# Side-chain recognition between a minibinder and a SUKH-1 protein

The target was a bacterial protein of the SMI1/KNR4 family (SUKH-1).

Target sequence: MNTFEKIKSGIPKTVSIPAGLEKLCHWTDTHGYPISGCFELSADDGETITSWMGFDKVSDRFGVFGNGPDGSLYAFWINDNADQKIVHLGSEGEELYILAEDFTDFLRLLAIGYDEIGFSDMDMTLEEWNDILDVEKDYGANPEFREWVISEFEVSIPERGHEIADMNDRSFAEWIENQLEKYTSAAD

Starting binder sequence: MFFRSFKEIVEEIFKSEFLQERYDKAKEIVDKNPGNLSEEDKEKLRELLEELENYLKDTYGFTPSQIQYFFILLQRELPDFKELFKEIYKELD

This is the structural model for those sequences.
Amino acid sequence: MNTFEKIKSGIPKTVSIPAGLEKLCHWTDTHGYPISGCFELSADDGETITSWMGFDKVSDRFGVFGNGPDGSLYAFWINDNADQKIVHLGSEGEELYILAEDFTDFLRLLAIGYDEIGFSDMDMTLEEWNDILDVEKDYGANPEFREWVISEFEVSIPERGHEIADMNDRSFAEWIENQLEKYTSAAD
Amino acid sequence: MFFRSFKEIVEEIFKSEFLQERYDKAKEIVDKNPGNLSEEDKEKLRELLEELENYLKDTYGFTPSQIQYFFILLQRELPDFKELFKEIYKELD
């Protein structure tokens, strides 16, 4: 199975699969890694969201399509208003963010080139953030990927992630907290 | 279920003989002719980097992004490696 077919097989039917995800998968199959930063495409193996949540009651609200190097997840998420967004789920239950309202904007965010989106300061440009990291090789930026996003989707790439993601929006984090309260008991 | 986090594995590798040996070999090469390495020595540096990448992949199952992030953490957490990587990347294009 190619990358897209693997990812698609793990996404529940309730989640709409944007054409941009298929295009990203094909681009990655052609060009290999890295894509941008430490982002990787990955599929839900049938237990990924269930293991993260600790229950399966809301698994049909999520479509996993990627991960960071520490096991954090990138997923489509359907909110209570039936809006589908792109979210980050931190591997230890933190960094619960809405990253983008649609997949084209997620690709724009990804193309900035932060080393790890969920742990980067999105108020900074990539250059400012890399100055904080102070490493000799820029492992985040991929000019080929950036140019592909611009031309394929006819968009620009912002200098700062906060133009796309509002890291102060806690609505996804609060939704997660409510699901945990609703579907888990006190530890036995 | 027994498992180790990515961070715990990275800390184990930071203390390993394998990493220290690669550091020592790379430093010897860089220090021989700083800023003026031969193509043979540049190829040896590339081989050492590849050996480290293969070690991460083969021994710990690291994905490409985990390998990339490991190199970021290596430079951030270990000042000697940060200085060594400065010289290596200056020599390699």

All structures and effects on binding described here were computed, not measured.

## Binder helices 4 and 5

The first replacement, p.Gln75Asn, shortened a helix 4 residue that lay against target Val135 and hydrogen-bonded to the backbone of Glu136. The mutant looked like a large step backward in predicted binding from the starting design, which remained the reference (the best design so far). No reliable pose emerged, perhaps because the shorter amide could not reach that backbone.

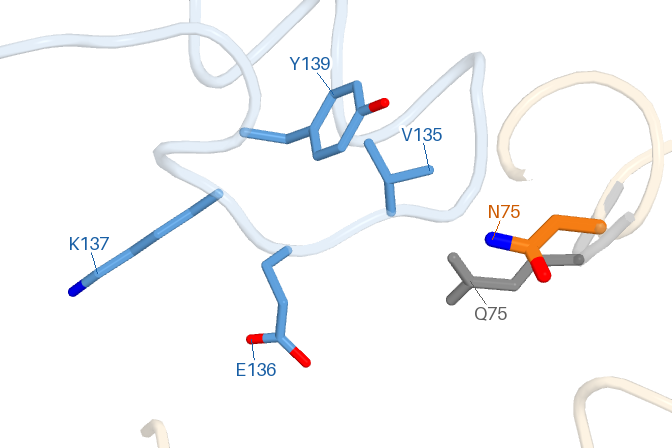
The p.Gln75Asn replacement near target Val135 and Glu136, with the old side chain gray, the new one orange and target residues blue. These views use one predicted model apiece and draw its polar contacts as dashes; some don't hold up in repeat predictions, and the text doesn't count them.

At the same site, p.Gln75Arg offered those partners a longer, charged side chain. The prediction flagged a severe loss of affinity. The binder could not be placed confidently, suggesting that reach and hydrogen-bond donors alone were insufficient.

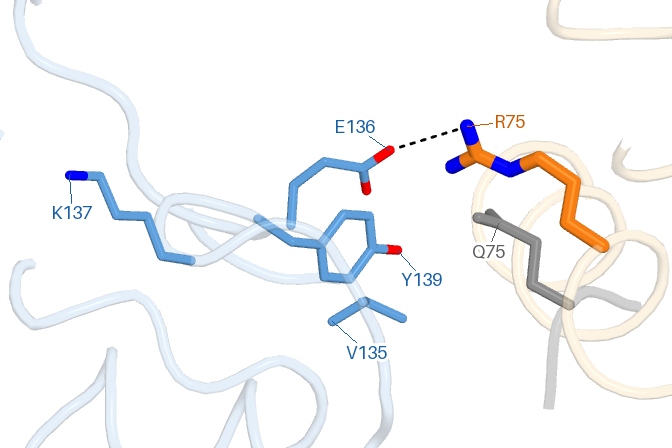
The p.Gln75Arg replacement near target Val135 and Glu136.

In helix 5, Phe85 only grazed target Glu136. With p.Phe85His, predicted binding weakened sharply, and no dependable pose remained. So slight a contact could not explain this; the phenylalanine may have supported the binder's own fold.

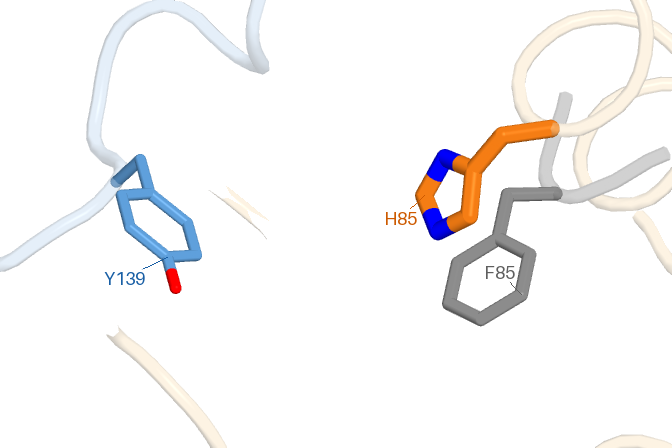
The p.Phe85His replacement near target Tyr139.

## Around target Tyr33, Asp70 and the Asp134 loop

Pro64, at the start of binder helix 4, rested on target Tyr33. Given p.Pro64Trp, the complex was expected to be about as stable as before, and the reference stood. Tryptophan touched both Tyr33 and Pro34, but binder Ser65 and Gln68 lost hydrogen bonds to the target backbone, possibly cancelling the gain.

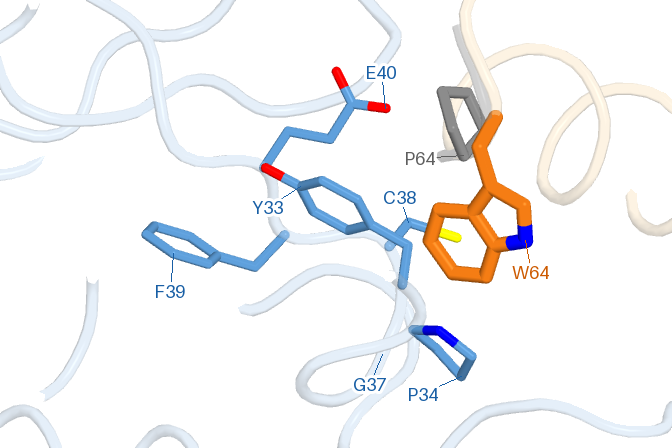
The p.Pro64Trp replacement near target Tyr33 and Pro34.

In helix 1, p.Phe6Tyr added a hydroxyl to a ring that leaned on target Asp70. The mutant looked like an improvement in predicted binding and became the reference. Tyr6 also reached target Pro69, and binder Ile72 met Asp115, although several contacts with target Tyr139 disappeared. A more polar ring may have suited this acidic loop.

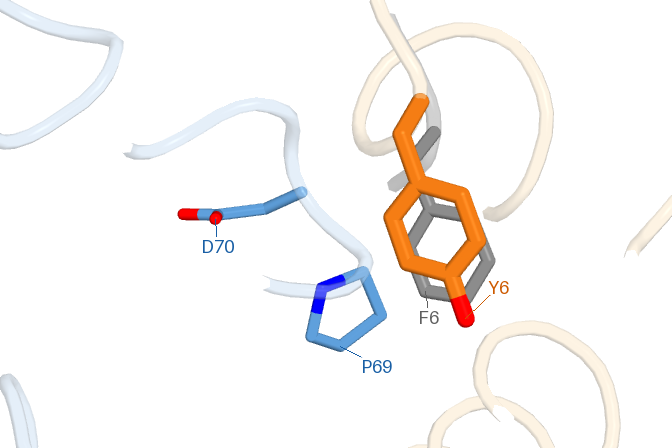
The p.Phe6Tyr replacement near target Pro69 and Asp70.

Next, p.Gln75Tyr put a ring in place of the glutamine that held target Val135 and Glu136. A large affinity loss was predicted, with no trustworthy pose. As with asparagine and arginine, the likely deficit was an amide at the right distance from the target backbone.

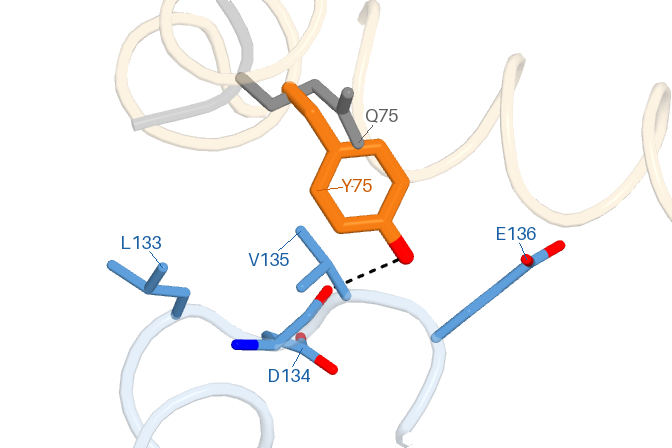
The p.Gln75Tyr replacement near target Val135 and Glu136.

Lys82 in binder helix 5 lay against target Asp134 and formed a salt bridge with it. With p.Lys82Gly, computed binding fell steeply, and the pose became uncertain. Glycine removed the charge pair and may also have loosened the helix.

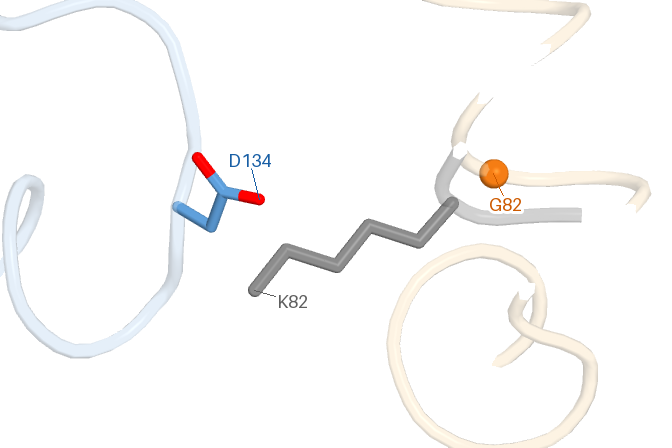
The p.Lys82Gly replacement near target Asp134.

## The first turns of helix 4

Binder Gln68 was in contact with target Cys38 and Tyr139. Once it was replaced in p.Gln68Asp, the complex was predicted to be more stable, and this mutant became the reference. Aspartate kept Tyr139 and gave up Cys38, while touching and hydrogen-bonding to target Tyr33. A short carboxylate apparently suited the tyrosine hydroxyl.

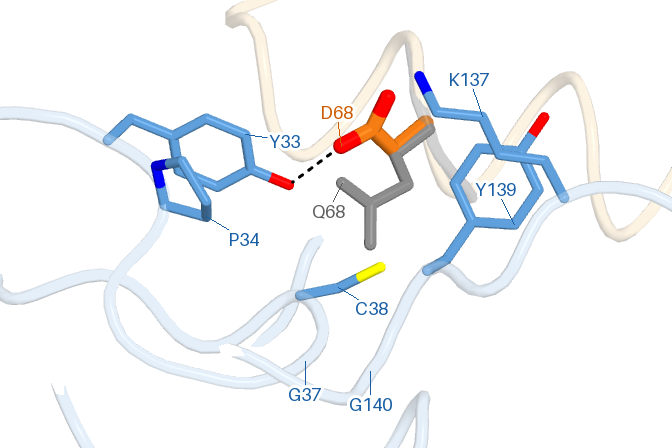
The p.Gln68Asp replacement near target Tyr33, Cys38 and Tyr139.

The replacement p.Asp68Tyr then introduced a ring where aspartate had met target Tyr33 and Tyr139. In the prediction, this was a major setback. No credible pose was found; the ring probably crowded a space that had accommodated smaller polar groups.

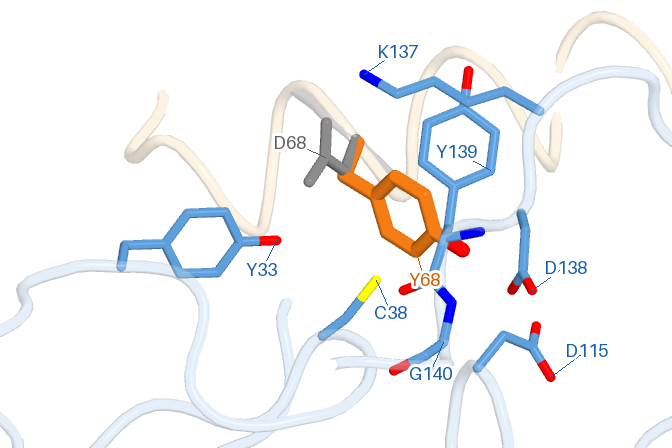
The p.Asp68Tyr mutant laid onto the earlier design's pose, near target Tyr33 and Tyr139.

Binder Ser65 touched target Tyr33 and Glu40, hydrogen-bonding to Glu40 and the Cys38 backbone. For p.Ser65Gly, the calculation indicated an affinity gain, making it the new reference. Glycine retained none of the side-chain contacts but bonded to Glu40 through its own backbone. Removing the side chain may have let the helix end settle against that carboxylate.

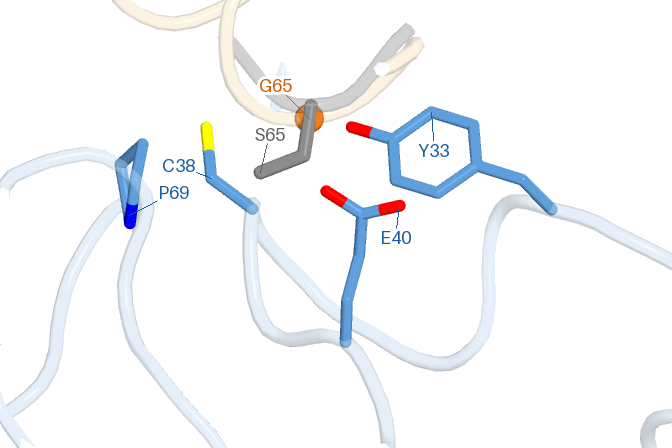
The p.Ser65Gly replacement near target Tyr33, Cys38 and Glu40.

The neighboring Gln66 lay on target Pro69. With p.Gln66Leu, modelled binding deteriorated greatly, leaving no well-defined pose. Although leucine might seem a natural partner for proline, the amide may have been needed near the loop's polar backbone.

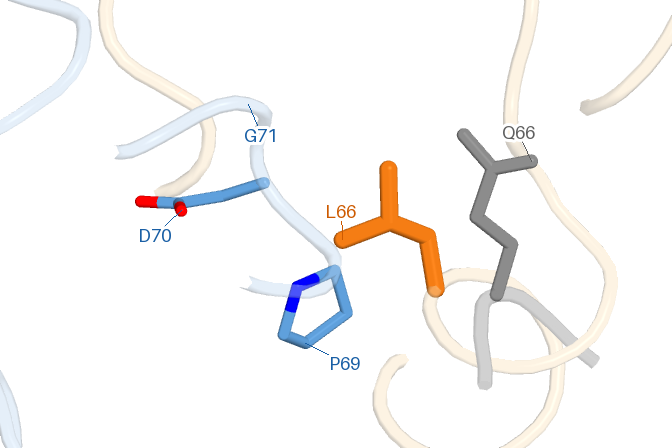
The p.Gln66Leu replacement near target Pro69 and Asp70.

Binder Asp68 still bridged target Tyr33 and Tyr139 when p.Asp68Val was tried. The resulting complex was expected to be far less stable. Valine touched Cys38 and Tyr139, and binder Tyr89 regained a hydrogen bond to Tyr139, but position 68 no longer engaged Tyr33. That lost bond probably mattered, as might valine's poor fit in helices.

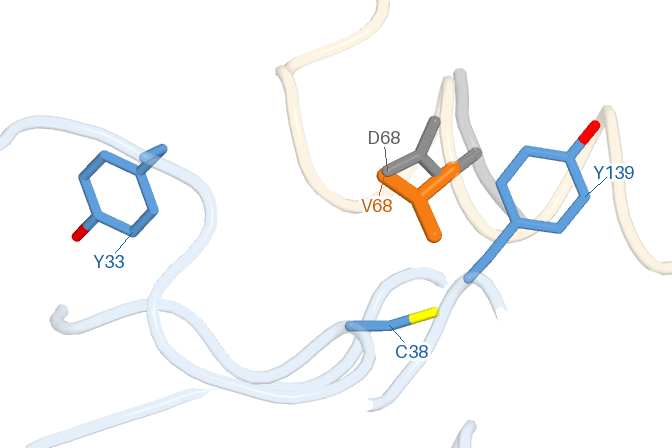
The p.Asp68Val replacement near target Tyr33, Cys38 and Tyr139.

The replacement p.Tyr69Phe removed the hydroxyl from a binder ring lying against target Cys38, Pro69 and Glu116. This looked like a step forward in predicted binding and was adopted as the reference. Phenylalanine exchanged Glu116 for target Phe119, while binder Ile72 gained Phe119, Leu133 and Val135. The nonpolar ring seemingly allowed a tighter hydrophobic cluster.

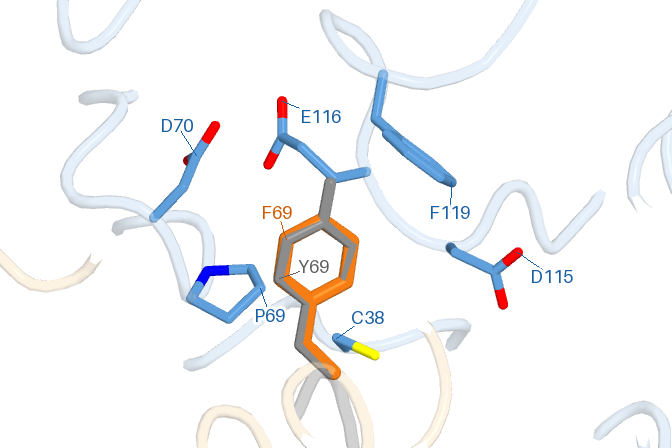
The p.Tyr69Phe replacement near target Cys38, Pro69, Glu116 and Phe119.

## Helix 5, helix 4 and the loop before it

Tyr89 in binder helix 5 rested on target Glu136 and Asp138. For p.Tyr89Gln, essentially no affinity change was predicted, so the reference was kept. Glutamine touched only Glu136, suggesting that the ring and its Asp138 contact contributed little.

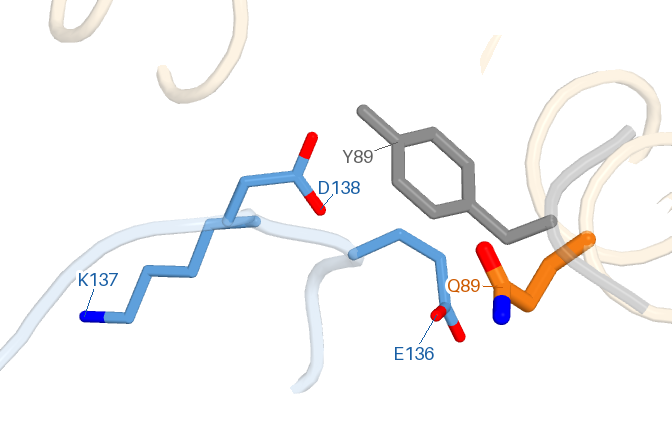
The p.Tyr89Gln replacement near target Glu136 and Asp138.

Back in helix 4, Gln66 still contacted target Pro69. With p.Gln66His, predicted binding dropped heavily, and the binder had no convincing placement. Polarity alone seemed inadequate; the rigid ring may have lacked glutamine's reach and flexibility.

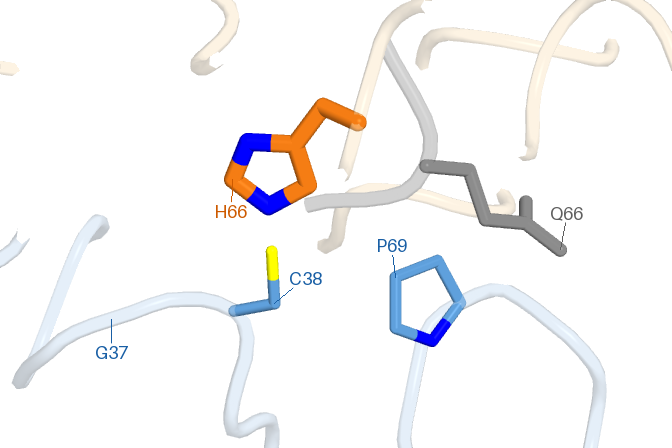
The p.Gln66His replacement near target Cys38 and Pro69.

Binder Phe69 spanned target Cys38, Pro69 and Phe119. After p.Phe69Ala, a much less stable complex was expected. Alanine reached only Pro69, binder Ile72 lost Phe119, and binder Asp68 lost Tyr33. Despite a few new contacts elsewhere, the interface apparently needed a ring to fill this space.

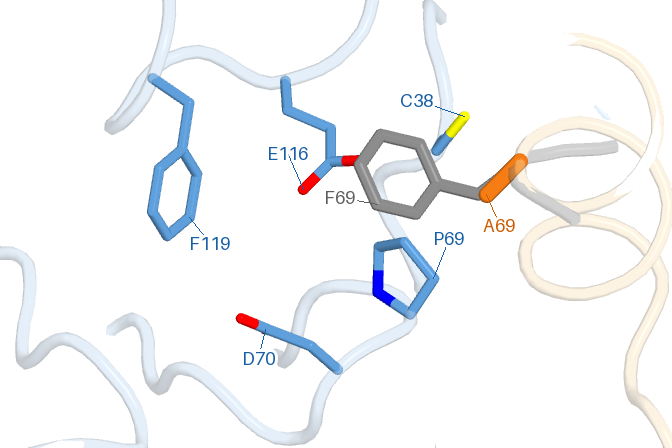
The p.Phe69Ala replacement near target Cys38, Pro69 and Phe119.

With p.Gln66Met, the side chain lying on target Pro69 kept a similar length but lost its amide. The mutant looked far worse in predicted binding. The pose shifted, methionine found no lasting partner, and binder Asp68 parted from target Tyr33. Together with leucine and histidine, this suggested a need for the amide itself, although the reference showed no hydrogen bond from it to the target.

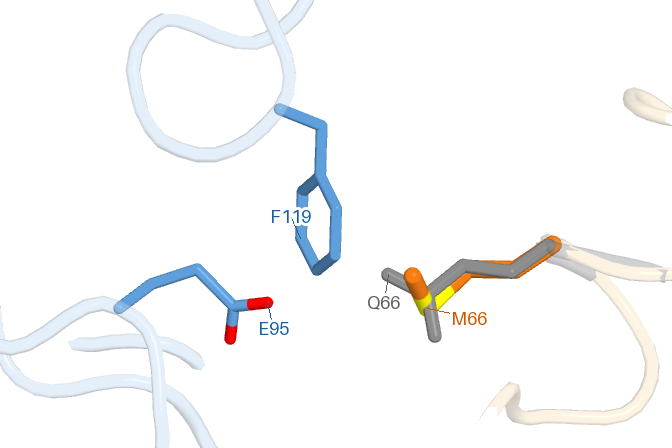
The p.Gln66Met replacement, with the old binder laid onto the new pose, near target Glu95 and Phe119.

In the loop before helix 4, binder Thr63 hydrogen-bonded to target Glu40. For p.Thr63Val, the prediction signalled a large affinity loss. Valine touched Glu40 without bonding to it, and binder Asp68 again lost Tyr33. Since the two side chains are similar in shape, the hydroxyl was probably what anchored this end of the helix.

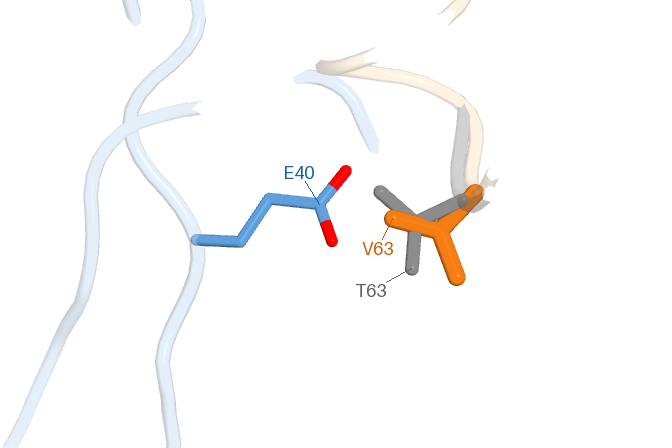
The p.Thr63Val replacement near target Glu40.

## The interface as a whole

The best design combined p.Phe6Tyr, p.Gln68Asp, p.Ser65Gly and p.Tyr69Phe. Its interface was modelled with confidence, and its predicted binding far exceeded that of the starting design.

Final binder sequence: MFFRSYKEIVEEIFKSEFLQERYDKAKEIVDKNPGNLSEEDKEKLRELLEELENYLKDTYGFTPGQIDFFFILLQRELPDFKELFKEIYKELD

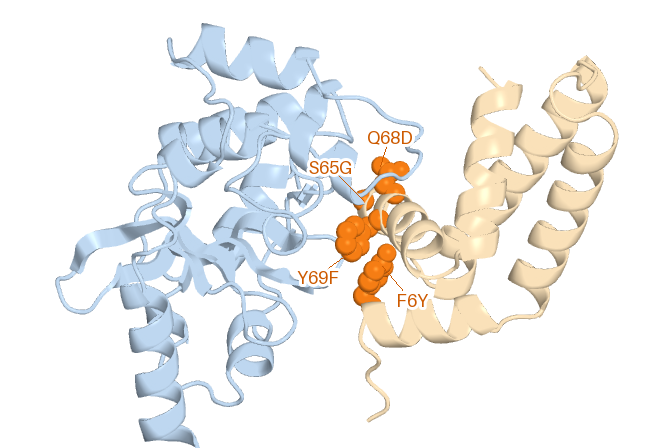
The final complex, with the target pale blue, the binder pale orange and side chains that differ from the start as orange spheres.

The predictions favored an interface carried by binder helix 4, with a nonpolar center. Phe69 covered target Cys38, Pro69 and Phe119, alongside binder Ile72 on Phe119, Leu133 and Val135. At binder position 69, phenylalanine was preferred to tyrosine, and strongly to alanine.

Around that center, they favored closely fitted polar groups: a hydroxyl at binder position 63 and glycine at 65 for target Glu40, and aspartate at 68 for target Tyr33, despite the like charge of target Asp138 nearby. Glutamine was preferred at binder positions 66 and 75, facing target Pro69 and the Glu136 backbone respectively. On the flanks, binder Tyr6 suited target Pro69 and Asp70, and binder Lys82 paired with target Asp134.

Binder positions 64 and 89 each tolerated the one alternative tried. The predictions argued against replacing either glutamine, placing valine at 63 or 68 or tyrosine at 68, stripping the side chain from Lys82, or putting histidine in place of Phe85, however little that residue touched the target.